The surface this nanobody covers is an exposed strand edge and the helix beside it, near the N-terminus of a STAS domain-containing protein from Flavobacteriaceae. All structures here are predicted, and every statement about binding comes from computed assessment of their interfaces, not from measurement.

Target sequence: MALQISECRGVFSVHGSLHSGNAAILRQHLSAYFVPQKPIILNLGRVKSIDRQASLVLSQLHAFALRKNILLSIIGKENQEILPVMQASKTSYILSNDHF

Starting nanobody: AVQLQASGGGFVQPGGSLRLSCAASGFTPSTATMGWFRQAPGKEREFVSAIGVRVDRTYYADSVKGRFTISRDNSKNTVYLQMNSLRAEDTATYYCAALYLPSSSGGSRDFEFYWGQGTQVTVSS

Numbering is sequential along each chain and follows no antibody scheme. In the starting design, CDR3 residues Arg109, Phe111 and Phe113 pair backbone to backbone with the target's Glu7, Ile5 and Leu3. The binder's Thr33 and Leu99 meet the target helix around Ile25 and His29, framework residues Phe37 and Phe47 cover its earlier turns, and CDR2 rests against the target's Gln28. Each design is compared with the incumbent, the best design so far.

Gly107Asp, in CDR3, is predicted to weaken binding greatly. The glycine only grazes the target's Glu7 and Cys8, and with aspartate the nanobody cannot be placed reliably. A carboxylate near Glu7 may be repelled, or the loop may need a backbone shape that glycine adopts more easily.

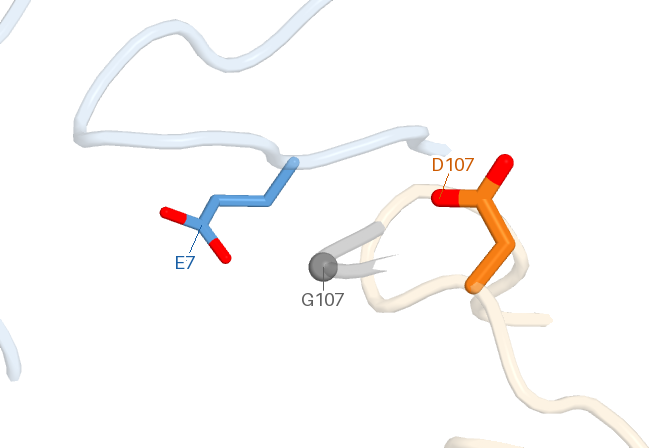
Gly107Asp overlaid on the incumbent's pose near the target's Glu7, with the old side chain gray, the new one orange and target residues blue. Throughout, dashed lines are the polar contacts of just the one model drawn; only those that persist from model to model count as bonds in the text.

With Arg109Val, also in CDR3, the design is expected to be a much weaker binder. Besides its backbone pairing, the arginine forms a salt bridge with the target's Glu7 and lies against Glu7 and Tyr33. The valine design has no dependable pose. A short side chain that branches next to the backbone may fit this end of the pairing poorly.

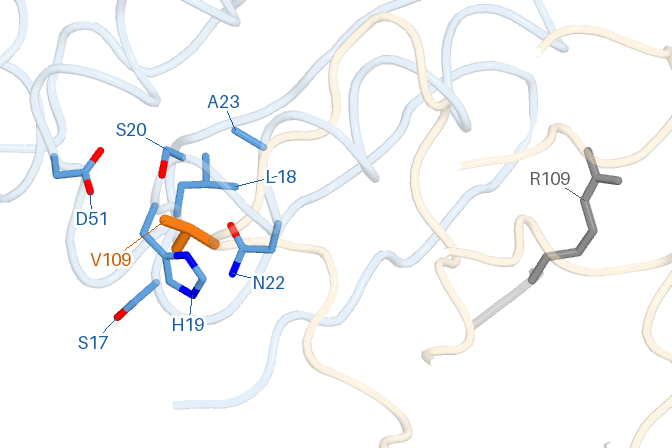
Arg109Val overlaid on the incumbent's pose, with target residues including His19, Ser20, Asn22 and Asp51.

Phe113Ile brings a large drop in predicted binding. At the other end of the paired CDR3 segment, the phenylalanine rests on the target's Leu3 and Ile25. Isoleucine is also hydrophobic, yet yields no convincing complex, which suggests that shape matters here and a nonpolar side chain is not enough.

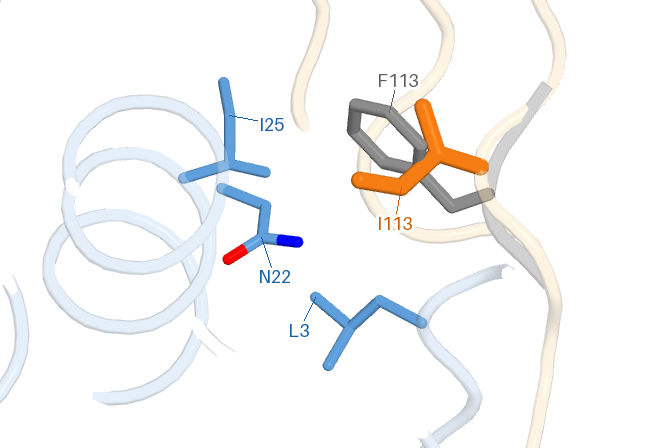
Phe113Ile superimposed on the incumbent's pose beside the target's Leu3, Asn22 and Ile25.

Phe113Lys, at the same position, is predicted to weaken binding sharply. No trustworthy arrangement emerges, so the lysine's contacts are unknown. A plausible cost is bringing a charge against the target's nonpolar Leu3 and Ile25. The starting design remains the incumbent.

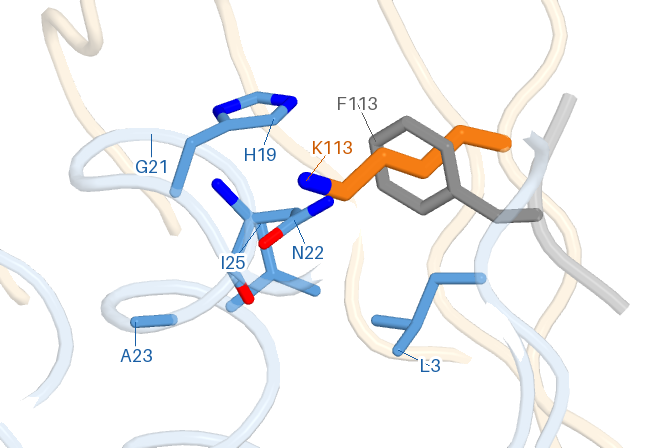
Phe113Lys superimposed on the incumbent's pose, with target residues including Leu3, His19, Asn22 and Ile25.

The design carrying Pro102Ile, earlier in CDR3, is expected to be a much stronger binder and becomes the incumbent. Neither proline nor isoleucine keeps any steady contact with the target. Elsewhere, however, the binder's Glu112 now touches and hydrogen-bonds to the target's Gln4, and its Arg57 bonds to the backbone of the target's Ser31. The effect appears indirect: releasing proline's restraint on the backbone may let the loop settle better along the strand.

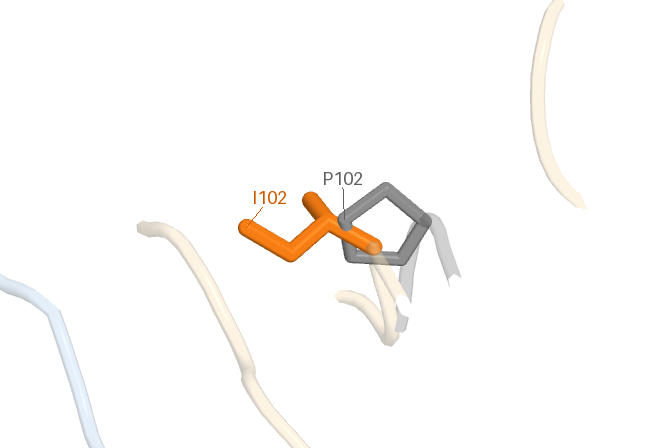
Pro102Ile, with no target residue near enough to be drawn.

In CDR2, Gly52Arg is predicted to weaken binding. Where glycine just brushes the target's Gln28, arginine hydrogen-bonds to His29 and leans on Ala32, but the binder's Thr33 loses its packing against His29. The long, charged side chain may disturb a neighbour's fit that is worth more than the contacts it adds.

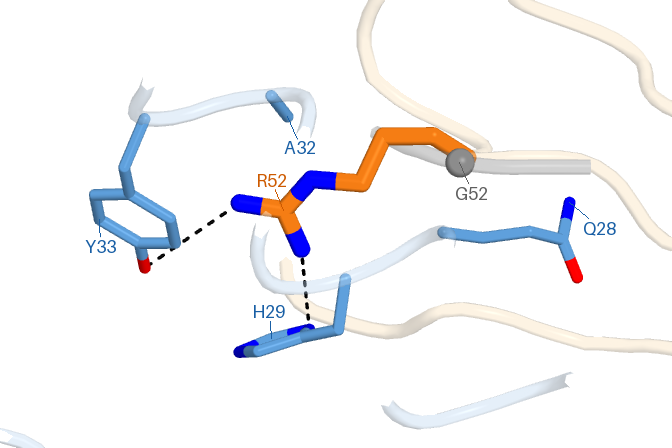
Gly52Arg with the target's Gln28, His29, Ala32 and Tyr33.

Arg109Phe leaves predicted binding about the same and is not kept. Backbone pairing with the target's Glu7 survives, while the salt bridge and the contact with Tyr33 go. The binder's Arg45 and Trp115 gain contacts with the target's Ser20 and His19, as its Arg57 loses the bond to Ser31 and its Phe111 the packing against Ile5. The salt bridge therefore seems dispensable, at least alongside these shifts.

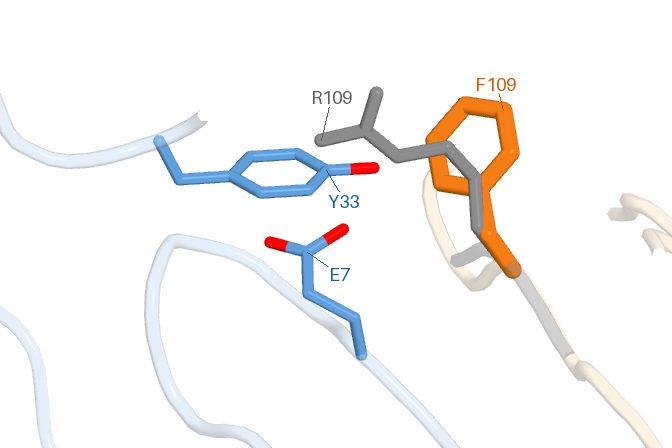
Arg109Phe beside the target's Glu7 and Tyr33.

A much weaker binder is expected from Thr33Phe, in CDR1. Threonine nestles among the target's Ile25, Gln28 and His29 and hydrogen-bonds to the histidine. With phenylalanine, the complex cannot be modelled with confidence. The ring has no hydroxyl to offer and is probably too large for this space against the helix.

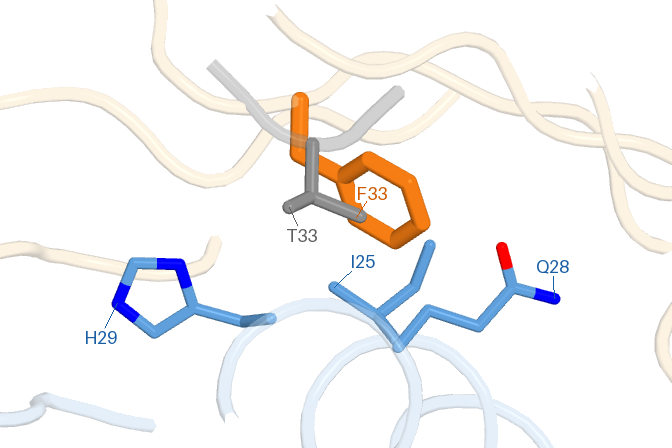
Thr33Phe with the target's Ile25, Gln28 and His29.

Leu99Asp, at the start of CDR3, is predicted to weaken binding severely. Leucine spans the target's strand and helix, touching Ile5, Ile25 and His29, whereas the aspartate design finds no reliable placement. Burying a carboxylate in this largely nonpolar patch would strip it of water with little in return, a likely reason for the loss.

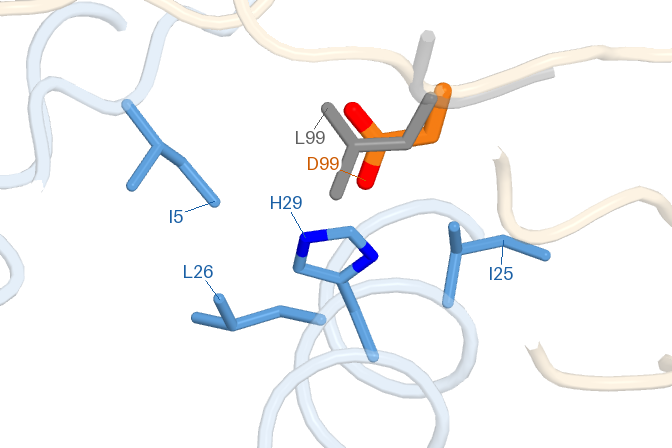
Leu99Asp overlaid on the incumbent's pose among the target's Ile5, Ile25, Leu26 and His29.

Pro29Val in CDR1 and Asp110Thr in CDR3, made together, are predicted to strengthen binding, and both pass into the incumbent. Binder position 29 has no lasting target contact before or after, and Thr110 keeps the aspartate's hydrogen bond to the target's Ser6. The binder's Arg109 gains a hydrogen bond to the target's Tyr33, and its Glu112 and Trp115 settle against Ala2 and His19, although its Phe111 ring leaves Ile5. Neither replacement is tested alone, so the credit cannot be divided.

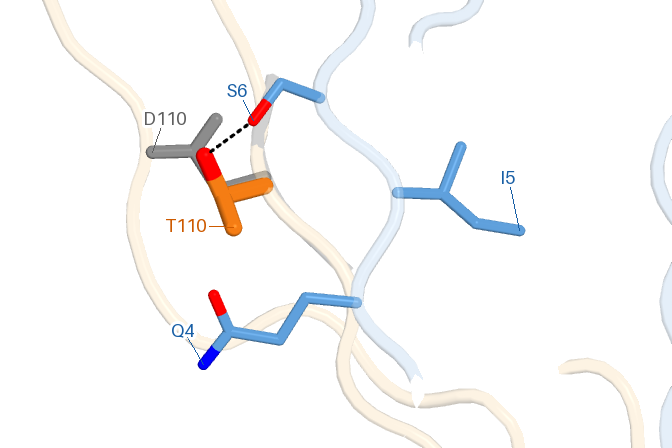
Asp110Thr alongside the target's Gln4, Ile5 and Ser6.

Val53Thr, in CDR2, makes no appreciable difference to predicted binding, and the incumbent stands. Both side chains only skim the target's Ala32. They are similar in shape, and a hydroxyl at the rim of the interface presumably has little to gain or lose.

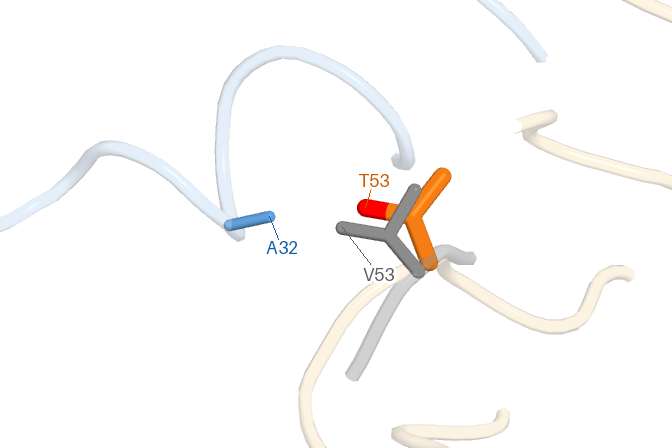
Val53Thr near the target's Ala32.

With Phe111Ser, the design is expected to bind about as well as the incumbent, which stays. Serine preserves the backbone pairing with the target's Ile5 but gives up the ring's contact with His29, and the binder's Arg109 stops packing against the target's Tyr33. This CDR3 position seems to contribute mainly through its backbone.

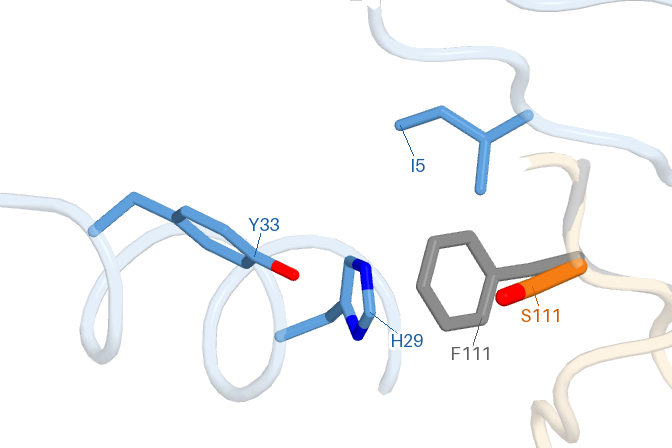
Phe111Ser with the target's Ile5, His29 and Tyr33.

Arg57Gly is essentially neutral for predicted binding and is not carried forward. Removing this CDR2 side chain ends both its packing and its hydrogen bond at the target's Ser31, while the bond from the binder's backbone to Gln28 persists. The Ser31 contacts may do little more than repay the cost of holding a flexible arginine still.

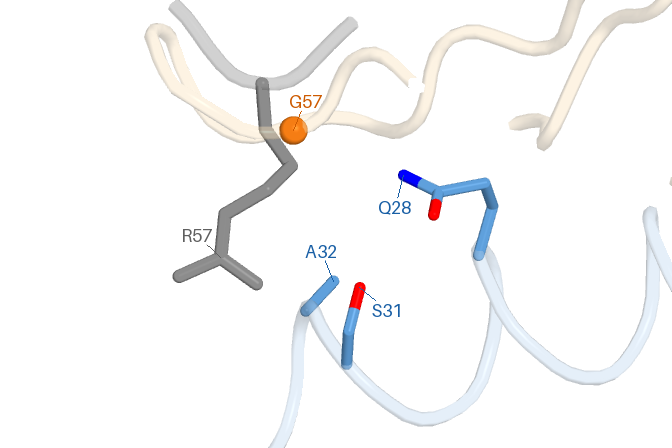
Arg57Gly beside the target's Gln28, Ser31 and Ala32.

Combining Gly35Pro in CDR1 with Phe113Ser in CDR3 leaves expected binding roughly level, and neither is kept. Proline presses against the target's Ile25, which glycine hardly reaches. Serine loses the ring's contacts with Asn22 and Ile25, but stays paired and packed with Leu3 and adds a hydrogen bond to its backbone. The binder's Tyr59 gains contact with the target's Ser31, while its Thr33 and Trp115 lose Ile25 and His19. Proline may make up for the missing ring at Ile25, though no design separates the two effects.

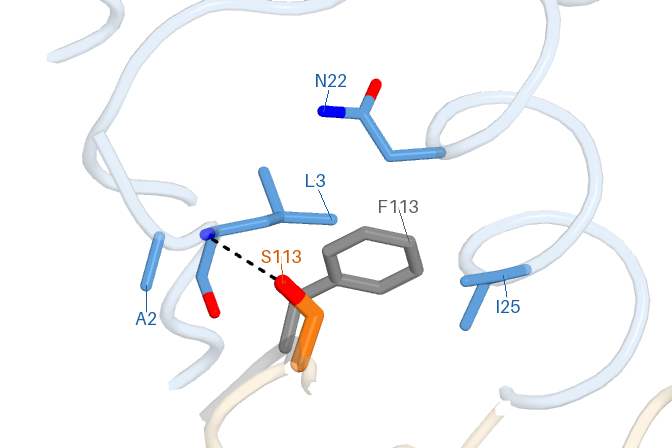
Phe113Ser with the target's Ala2, Leu3, Asn22 and Ile25.

Gly52Val is predicted to strengthen binding and joins the incumbent. In place of glycine's faint contact with the target's Gln28, valine sits against Ala32. The gain comes even though the binder's Thr33 and Arg109 no longer pack against Gln28 and Tyr33. Unlike arginine at this position, valine leaves Thr33 resting on the target's His29, so a compact nonpolar group probably fills the gap without upsetting that contact.

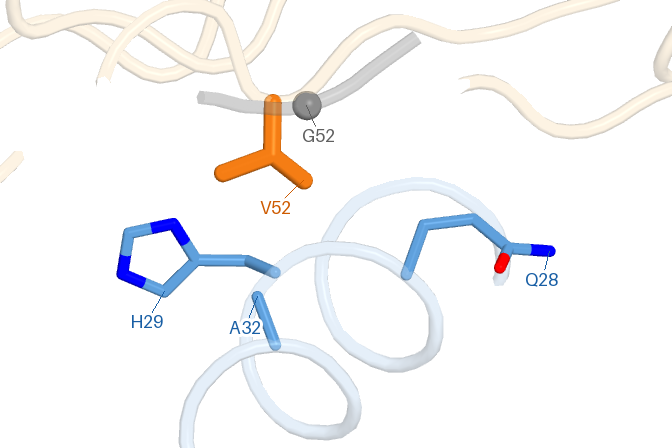
Gly52Val with the target's Gln28, His29 and Ala32.

The Thr33Ser design is expected to be a weaker binder. Serine retains the hydrogen bond and packing with the target's His29 but no longer reaches Ile25. Nearby, the binder's Val52 gains contact with the target's Gln28 as its Phe47 loses it, and its Arg57 drops the bond to Ser31. Taken with the phenylalanine result, this suggests a snug site where threonine's methyl group is useful.

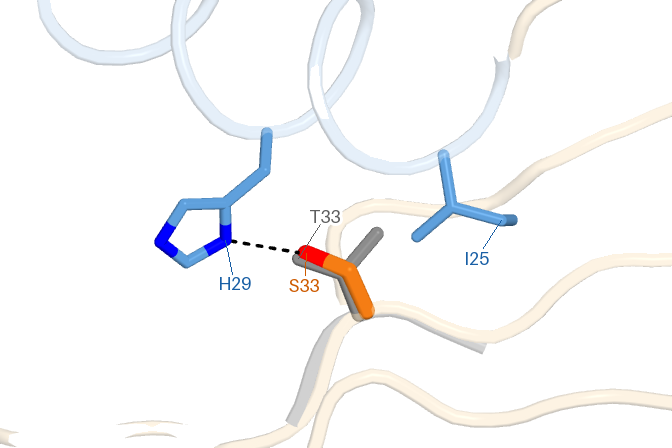
Thr33Ser beside the target's Ile25 and His29.

For Phe111Ile, the prediction is weaker binding. Isoleucine keeps the backbone pairing with the target's Ile5 and the contact with His29, and also packs against Ile5, which the binder's Leu99 ceases to do. Since serine is tolerated here, loss of the ring is an unlikely explanation. The branched side chain may instead crowd Leu99 out of a better contact.

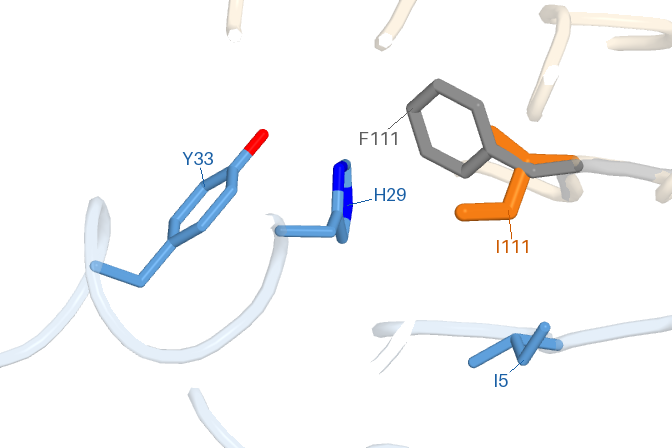
Phe111Ile with the target's Ile5, His29 and Tyr33.

Tyr59Trp, in CDR2, is predicted to leave binding much as it is, and the tyrosine stays. Either ring lies against the target's Gln28, and tryptophan adds a hydrogen bond to it. That bond brings no evident benefit, perhaps because it only takes the place of one to water.

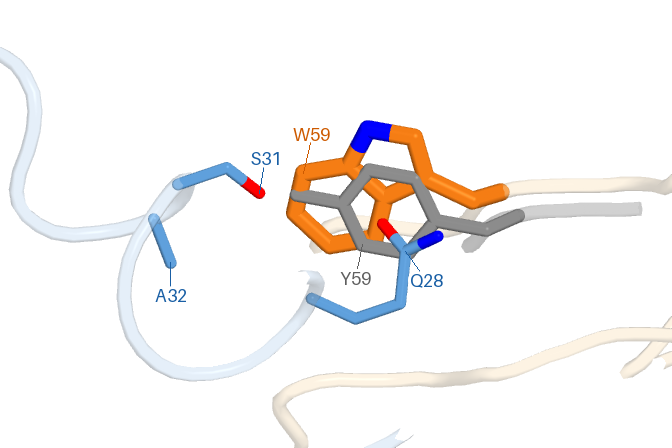
Tyr59Trp near the target's Gln28, Ser31 and Ala32.

The best design of the series carries Pro29Val, Gly52Val, Pro102Ile and Asp110Thr. Its interface is modelled with confidence, and it is expected to be a much stronger binder than the starting nanobody.

Final sequence: AVQLQASGGGFVQPGGSLRLSCAASGFTVSTATMGWFRQAPGKEREFVSAIVVRVDRTYYADSVKGRFTISRDNSKNTVYLQMNSLRAEDTATYYCAALYLISSSGGSRTFEFYWGQGTQVTVSS

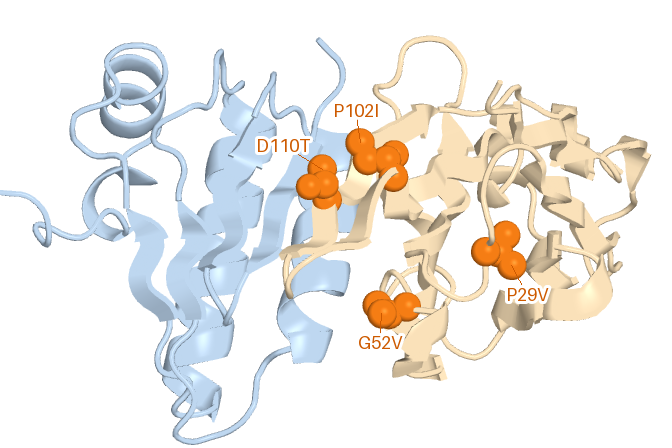
The whole final complex, with the target pale blue, the binder pale orange and the side chains that differ from the start as orange spheres.

Against this target, the predictions favor a CDR3 whose backbone at positions 109, 111 and 113 pairs with the target's Glu7, Ile5 and Leu3. The side chains there have some latitude: arginine or phenylalanine at 109, phenylalanine or serine at 111, and phenylalanine at 113, where serine is tolerated in the company of Pro35. Between them, the binder's Thr110 and Glu112 supply hydrogen bonds to the target's Ser6 and Gln4. Away from direct contact, isoleucine is strongly preferred to proline at binder position 102, and Val29 is favored as a pair with Thr110.

Over the target helix, the models prefer a close, mostly nonpolar fit: leucine at binder position 99, threonine at 33 to reach both Ile25 and His29, and a compact valine at 52 against Ala32. Binder positions 53, 57 and 59 accept the replacements tried without gaining from them. The predictions argue against aspartate at 99 or 107, lysine at 113, arginine at 52, either a bulky ring or the smaller serine at 33, and the beta-branched residues tried at 109, 111 and 113.